Side-chain swaps in a nanobody against UPF0102 protein CSB47_08695

The target is UPF0102 protein CSB47_08695.

Target sequence: MTKPHYTRKHRQSVTQRQIRGDSEEQRACEYLQSQGLELIAQNFSCRMGEIDLIMHDPEKNNLVFVEVRYRVNSTFGGAAASITRSKQRRIIRTALHYQQKYAPKSYMRFDVVAIEGDNQLQWFPAAFYGF

Starting nanobody, numbered sequentially along the chain: QVQLVESGGGLVQAGGSLRLSCTASGRTSSISLMAWFRQAPGKEREFLATVWLDDGDTYYMDSVKGRFTISRDKGKNTVYLQMDSLKPEDTAVYYCTANDLDLNRPPYWGQGTQVTVSS

Structure prediction before any mutation:
């Protein structure tokens, strides 16, 4: 049995050099919260793969599975196209596993947050495989 | 544009079997996976199973695993849902979907085919 989404507890302090990925993921999370989404889990993992952020959209009562991407190319309309087929498949399988185990009646949405530099963050709701 | 046409629905006695098919036509070269959903009257839409068209890999919801089998024709954009040991609770409109995972667009949906399971 995979662990529940309870993964967050008091975190130890982070060294200043370790965490570009954690910092950008946190920026994405804070942005999405400012847009009304509620955090369920960060870095959820099971034997099938890993999801960067799992959020809840309370208006539509959807699960929102978020892939956070860094330094994407300038043609941003291709955000879903820039995610490899293998990675999309792992995300989808992991999300289906999560939904089946923890929220079997929830609809699922797959979002991308693309971050380039300190001031450019773009959110692509339903970027791929929107149920 | 991609068009999806489902077929094979109908009326069947409980315990019976049906095979649904779905064919994608039009601009299909980048379709990478296809899936089946259903929606019973007054209920929300329910995901059932998916198949990746390149290698036939599958994923099933536990509620249908062992009774339903999704499959595809090699080299074609046609998928099937074999439904065995049907129960009255399987009565629903069954929808086929197709995803272009290489493009930023929502999935394509078929019009649906009615399956009615009588006791």

All structures and binding effects here are computed, not measured.

Trial 1. The binder's W52, in CDR2, rests against target R89 and R93. Would the W52K variant outcompete the starting design for the target?

Result: No, it is predicted to lose by a wide margin, and no reliable pose emerges. Lysine probably both sacrifices the broad packing surface and repels the arginines.

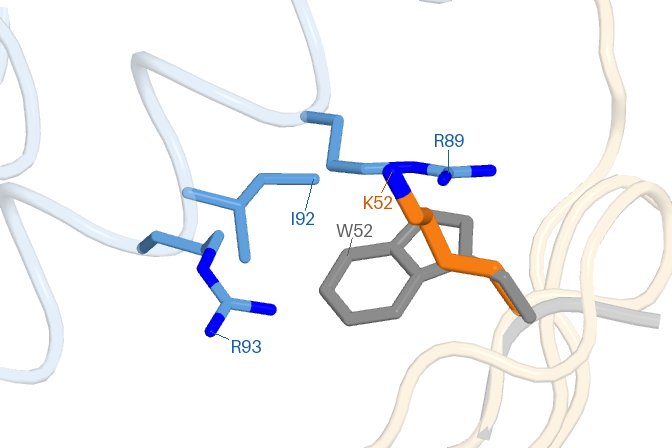
W52K overlaid on the earlier pose near target R89, I92 and R93, with the old side chain gray, the new one orange and target residues blue. The close-ups each come from a single predicted structure, whose polar contacts are dashed; the text counts only contacts that most of the models share.

Trial 2. Binder D54 forms salt bridges with target R85 and R89, and D55 with R89. Binder Y59 touches target M48 and L96 and hydrogen-bonds to Q100 and the H97 backbone. Is the D54V/D55M/Y59S version a better binder than the running best?

Result: No, it is predicted to be far poorer and cannot be placed with confidence. Losing both acids and the aromatic ring could each contribute.

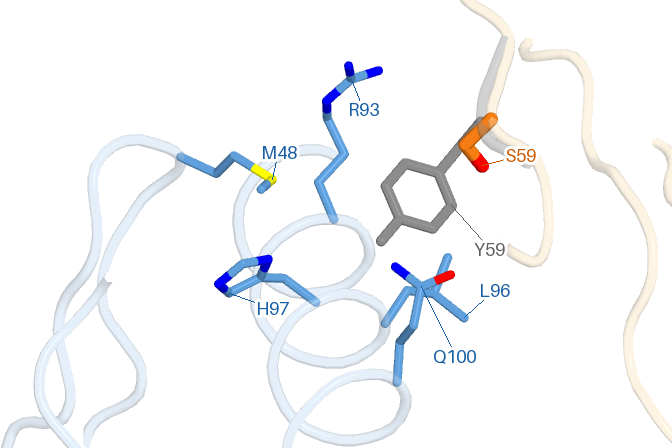
Y59S overlaid on the earlier pose, with target M48, R93, L96, H97 and Q100.

Trial 3. Y59S/D102L replaces the same tyrosine along with binder D102, which has no stable partner. What is the impact on computed binding strength?

Result: Predicted strength decreases. S59 makes no lasting contact, L102 only grazes target R85, and binder D62 lets go of target Q100. The missing ring is a likely cause, though neither swap is tested alone.

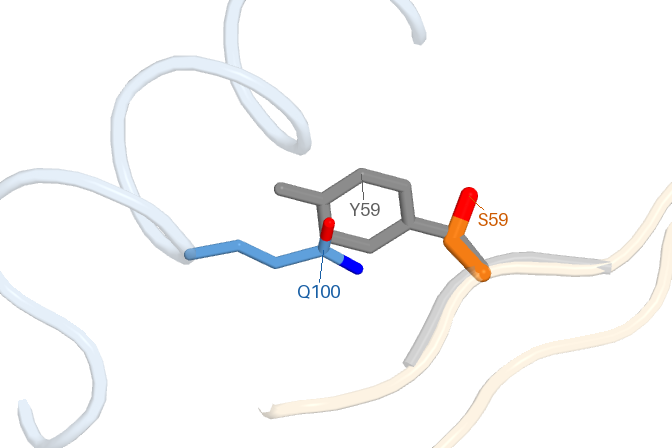
Y59S near target Q100, with the old binder overlaid on the new pose.

Trial 4. Binder A35 has no steady contact, D55 pairs with target R89, and L101 lies against target Q88 and I92. Is A35I/D55G/L101Y predicted to bind more weakly than the running best, or more strongly?

Result: Much more weakly, by prediction, with no dependable pose. Charge loss or crowding by the larger side chains could be responsible.

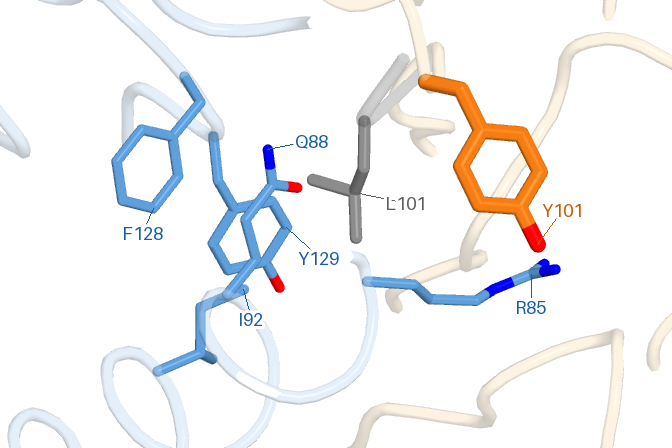
L101Y overlaid on the earlier pose, with target R85, Q88, I92, F128 and Y129.

Trial 5. D54G/D55R replaces the binder acids that pair with target R85 and R89. Would this variant outcompete the running best?

Result: No, it is expected to lose badly, and its placement is uncertain. It presumably trades attraction to the arginines for repulsion.

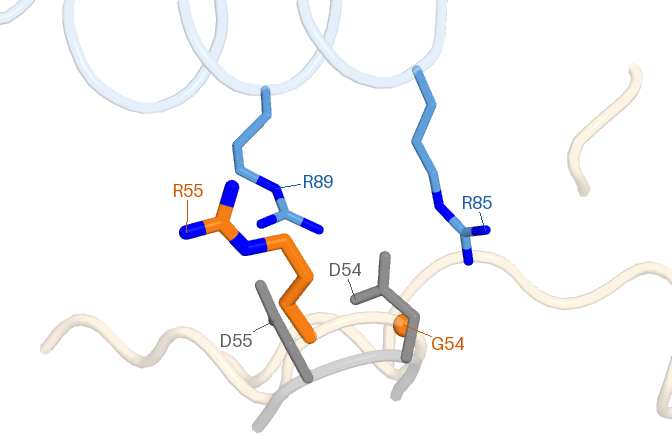
D54G/D55R overlaid on the earlier pose, with target R85 and R89.

Trial 6. D54W/D55W puts large rings in place of those same salt-bridging acids. Is this version a better binder than the running best?

Result: No, it is modelled as far poorer, without a credible pose. Tryptophan can stack on arginine, but here that apparently cannot replace charge pairing.

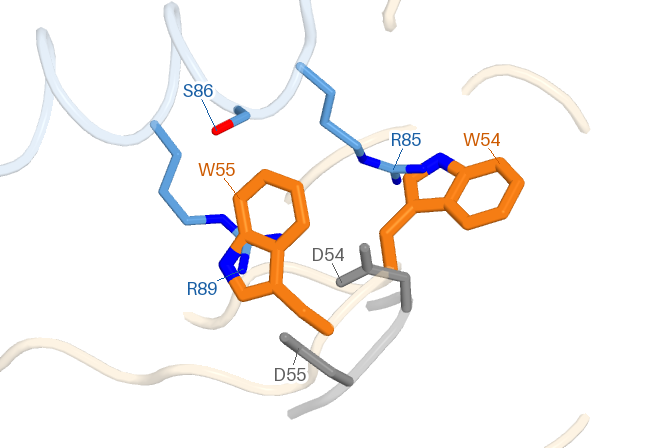
D54W/D55W overlaid on the earlier pose, with target R85, S86 and R89.

Trial 7. Binder D57 forms a salt bridge with target R93. How does D57E affect modelled binding strength?

Result: Predicted strength increases, and D57E is carried forward. E57 pairs with both target R89 and R93 and leans on R93, perhaps helped by its longer reach. Binder P107 also meets target F131, while binder Y59 loses its bond to target H97.

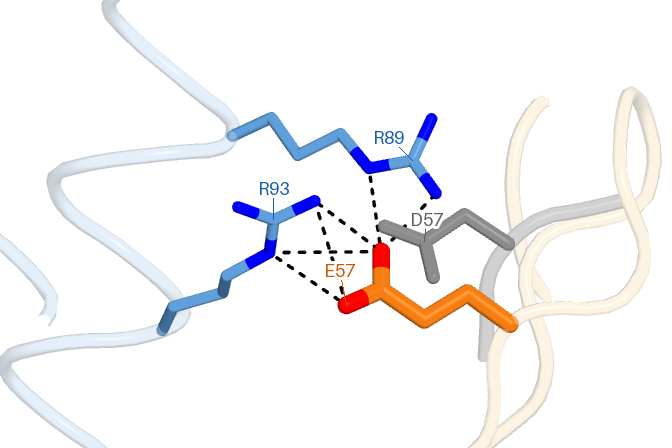
D57E with target R89 and R93.

Trial 8. In the running best, N99 of CDR3 hydrogen-bonds to the backbone of target Y129. Is the N99L variant expected to bind more weakly or more strongly?

Result: Probably neither; the predictions are roughly equal, so the swap is not kept. L99 covers target Y129, G130 and F131, and F131 gains binder L33 and T97 as partners but loses F47. The new packing may simply offset the lost contacts.

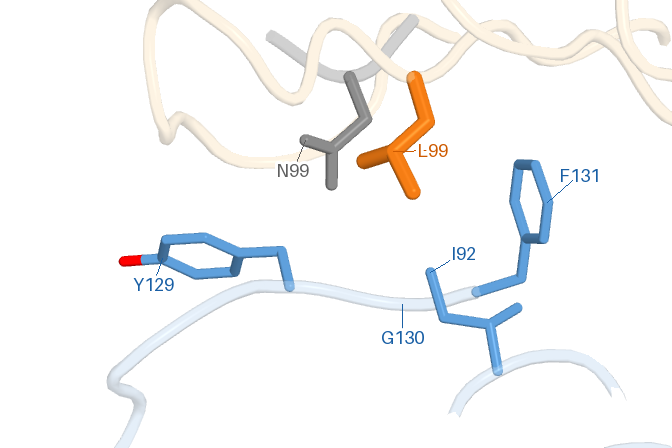
N99L with target I92, Y129, G130 and F131.

Trial 9. I31L/N99L again replaces the asparagine bonded to target Y129, together with binder I31, which has no stable contact. Would this variant outcompete the running best?

Result: Yes, it is predicted to, and both swaps are kept. L99 packs as in the previous trial, binder L33 meets target F131, and binder E44 gains a salt bridge to target K105. I31L appears to tip the balance, but L31 has no steady partner either, so its contacts do not explain why.

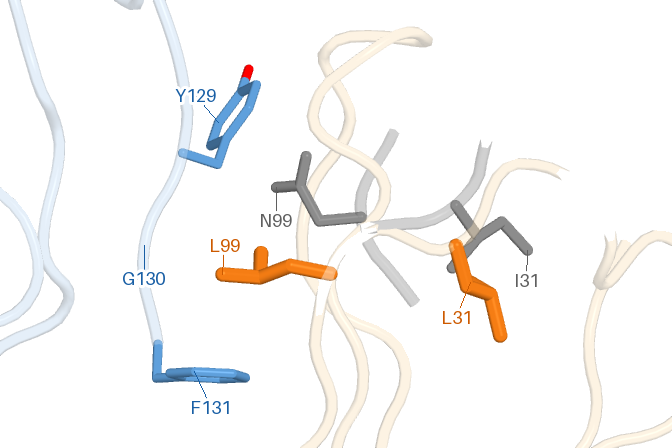
I31L/N99L with target Y129, G130 and F131.

Trial 10. Binder W52 now touches target R85, R89 and I92, and binder L99 touches target Y129 through F131. Is W52F/L99T a better binder than the running best?

Result: No, it is computed to be poorer. In a shifted pose, F52 meets target R89, I92, R93 and L96. T99 hydrogen-bonds to the backbone of target G130 but leaves F131, and binder E44 loses its salt bridge. Either smaller side chain might loosen the fit.

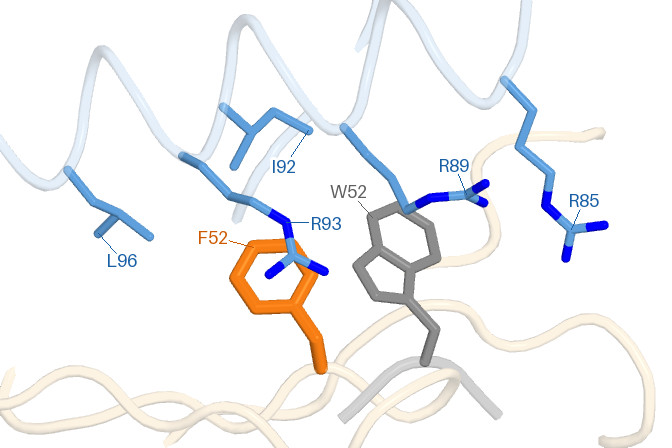
W52F with target R85, R89, I92, R93 and L96.

Trial 11. Binder E57 pairs with target R89 and R93, and binder D102 now pairs with target R85. Binder N104 bonds to the backbone of target A126 and touches Y129. What does E57D/D102R/N104R do to computed binding strength?

Result: Predicted strength increases, making this the running best. D57 keeps both salt bridges, so glutamate's length seems unnecessary here. R102 has no stable partner, but binder D54 picks up target R85. R104 bonds to the backbones of target P125 and A126, a role suited to its long, hydrogen-donating side chain. No single swap can be credited.

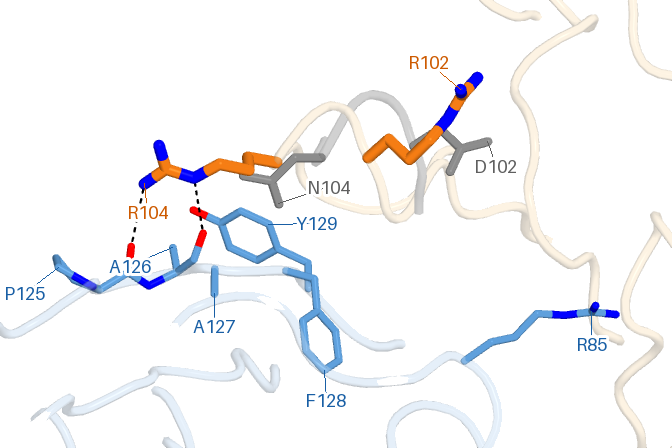
D102R/N104R with target R85 and P125 through Y129.

Trial 12. R104W replaces the binder arginine bonded to target P125 and A126. Is this variant predicted to bind more weakly than the running best, or more strongly?

Result: Far more weakly, as modelled. W104 merely brushes target F124, A127 and Y129, the pose shifts, and binder E44 leaves target P104 and K105. A rigid ring probably cannot reproduce the backbone bonds.

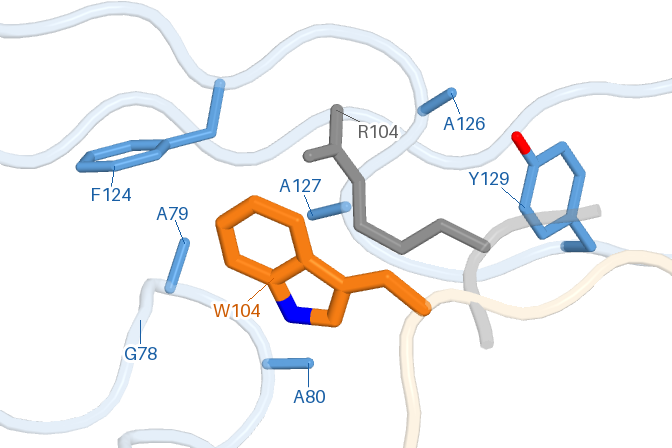
R104W with target residues including F124, A126, A127 and Y129.

Trial 13. Binder L101 sits against target Q88, I92 and F128, while binder R105 skims target Y129. Would L101I/R105F outcompete the running best?

Result: Plausibly not; they look evenly matched in the modelling, and neither swap is kept. The pose differs, with I101 lightly touching target Y129 through F131 and F105 grazing target Y107. These sparse contacts do not explain the tie.

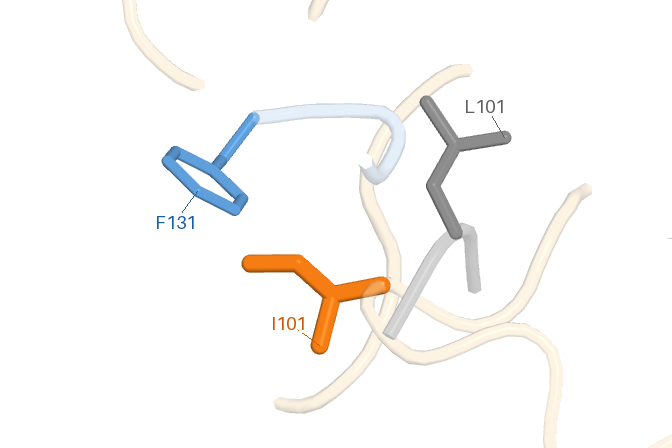
L101I near target F131, with the old binder overlaid on the new pose.

Trial 14. Binder L33 and A35 both touch target F131, and the backbone of binder T58 bonds to target R93. Is L33F/A35R/T58R a better binder than the running best?

Result: No, it is predicted to be much poorer, with no trustworthy pose. Added bulk may crowd target F131, and added positive charge may repel the target's arginines.

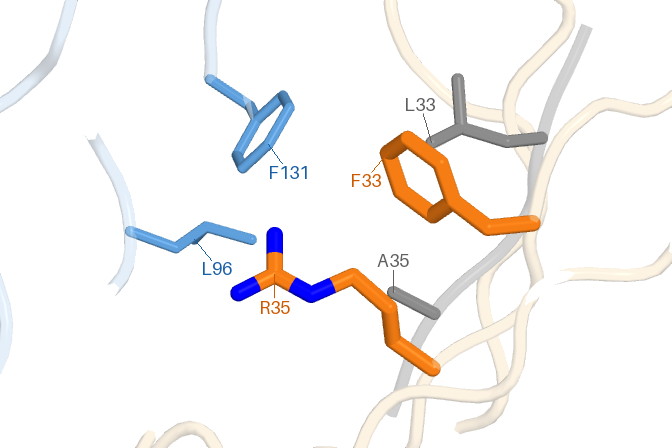
L33F/A35R with target L96 and F131.

Trial 15. Binder Y59 now lies against target M48, R93 and L96. What is the impact of Y59N on predicted binding strength?

Result: Computed strength decreases. In a different pose, N59 touches and hydrogen-bonds to target R93 alone. This single swap suggests that the ring's nonpolar packing matters, consistent with both Y59S variants.

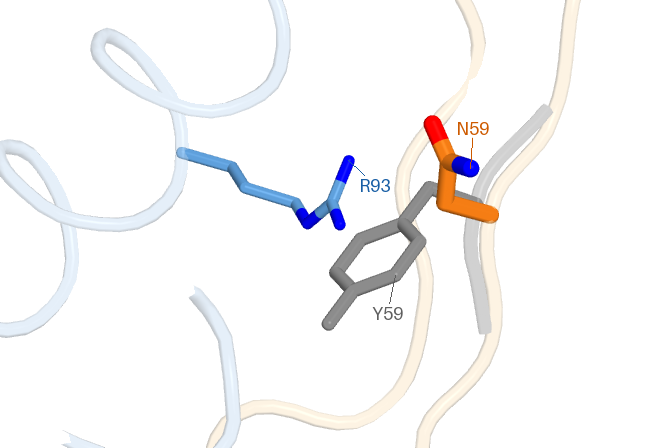
Y59N near target R93, with the old binder overlaid on the new pose.

Trial 16. Binder D54 pairs with target R85 and R89, and D55 with R89. Is D54A/D55E expected to bind more weakly than the running best, or more strongly?

Result: Probably neither; predicted binding is about equal, and the running best stays. The pose changes and A54 has no lasting contact, but E55 reaches both arginines. One longer acid apparently covers for the pair.

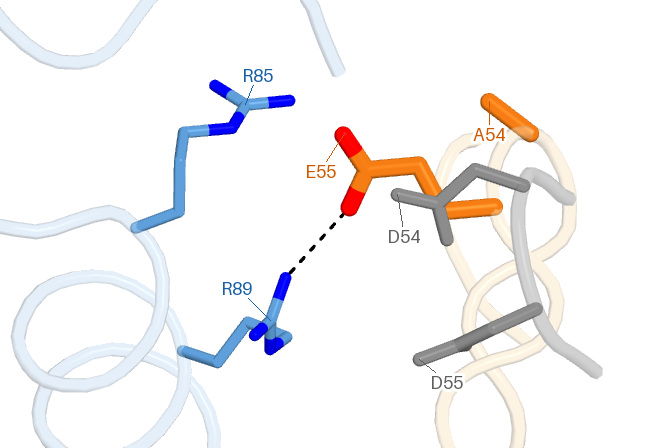
D54A/D55E with target R85 and R89.

Trial 17. Binder T50 grazes target F131, L99 covers target Y129 through F131, and R105 skims target Y129. Would T50A/L99M/R105E outcompete the running best?

Result: Plausibly not; they are predicted to be evenly matched, so the swaps are dropped. A50 loses contact, M99 still rests on target G130 and F131, and E105 only brushes target Y129. Methionine seems to preserve the important packing, while the other positions look peripheral.

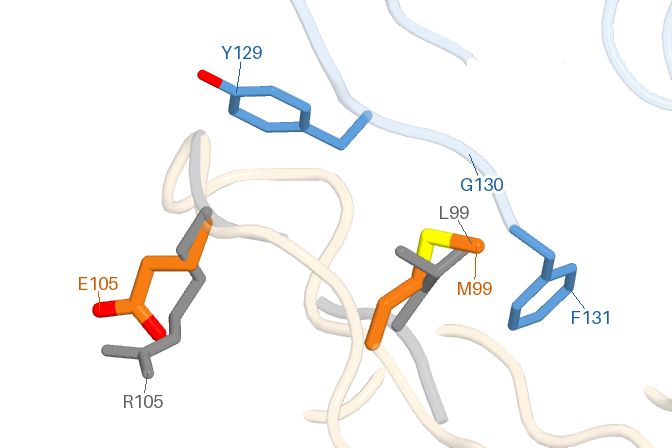
L99M/R105E with target Y129, G130 and F131.

Trial 18. Binder D57 pairs with target R89 and R93, and R105 lightly touches target Y129. Is D57V/R105F a better binder than the running best?

Result: No, it is expected to be poorer. In a different pose, V57 scarcely reaches target R89, while F105 settles on target Y107. Because R105F also appears in an evenly matched variant, the lost salt bridges are the likelier cause.

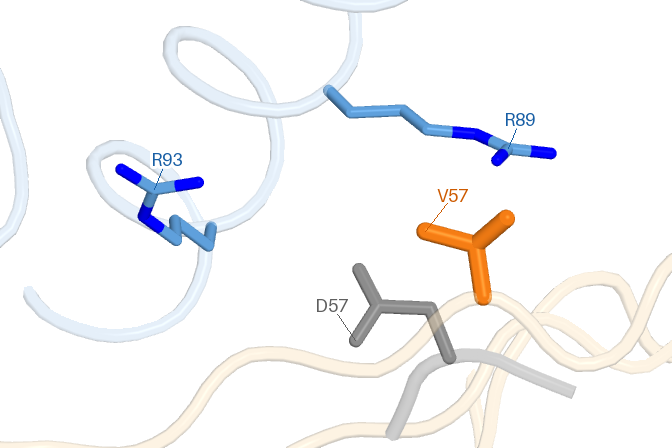
D57V with target R89 and R93.

The overall best comes from trial 11 and is predicted to bind far better than the start, with a confidently modelled interface. It carries I31L/N99L/D102R/N104R, with position 57 back to aspartate.

Final sequence: QVQLVESGGGLVQAGGSLRLSCTASGRTSSLSLMAWFRQAPGKEREFLATVWLDDGDTYYMDSVKGRFTISRDKGKNTVYLQMDSLKPEDTAVYYCTALDLRLRRPPYWGQGTQVTVSS

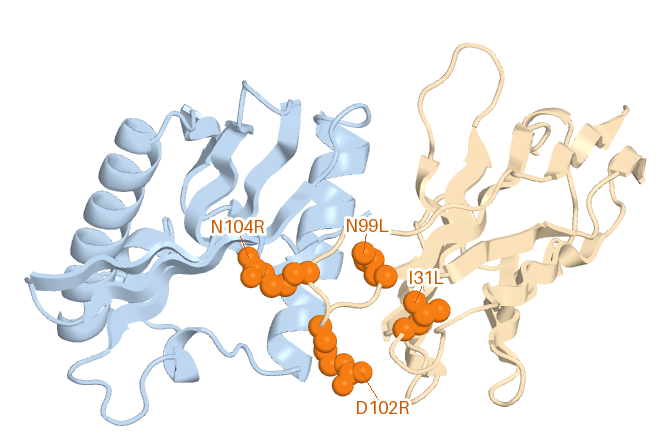
The final complex, with the target pale blue, the binder pale orange and side chains that differ from the start as orange spheres.

The predictions favor an acidic CDR2 facing the target's helical R85, R89 and R93. That means aspartate or glutamate at binder position 57, plus either D54 and D55 or a glutamate at 55 that reaches R85 and R89. They also favor large aromatics at binder 52 and 59, packing along that helix.

Around target Y129 through F131, they favor a nonpolar binder surface of L33, a small A35, F37 and leucine or perhaps methionine at 99, accompanied by L31. Binder R104 supplies hydrogen bonds to the backbone of target P125 and A126, and framework E44 pairs with target K105, while binder 105 appears tolerant. The predictions argue against removing both acids at binder 54 and 55, losing the acid at 57, adding positive charge to CDR2, shrinking Y59, crowding target F131, or placing tryptophan at binder 104.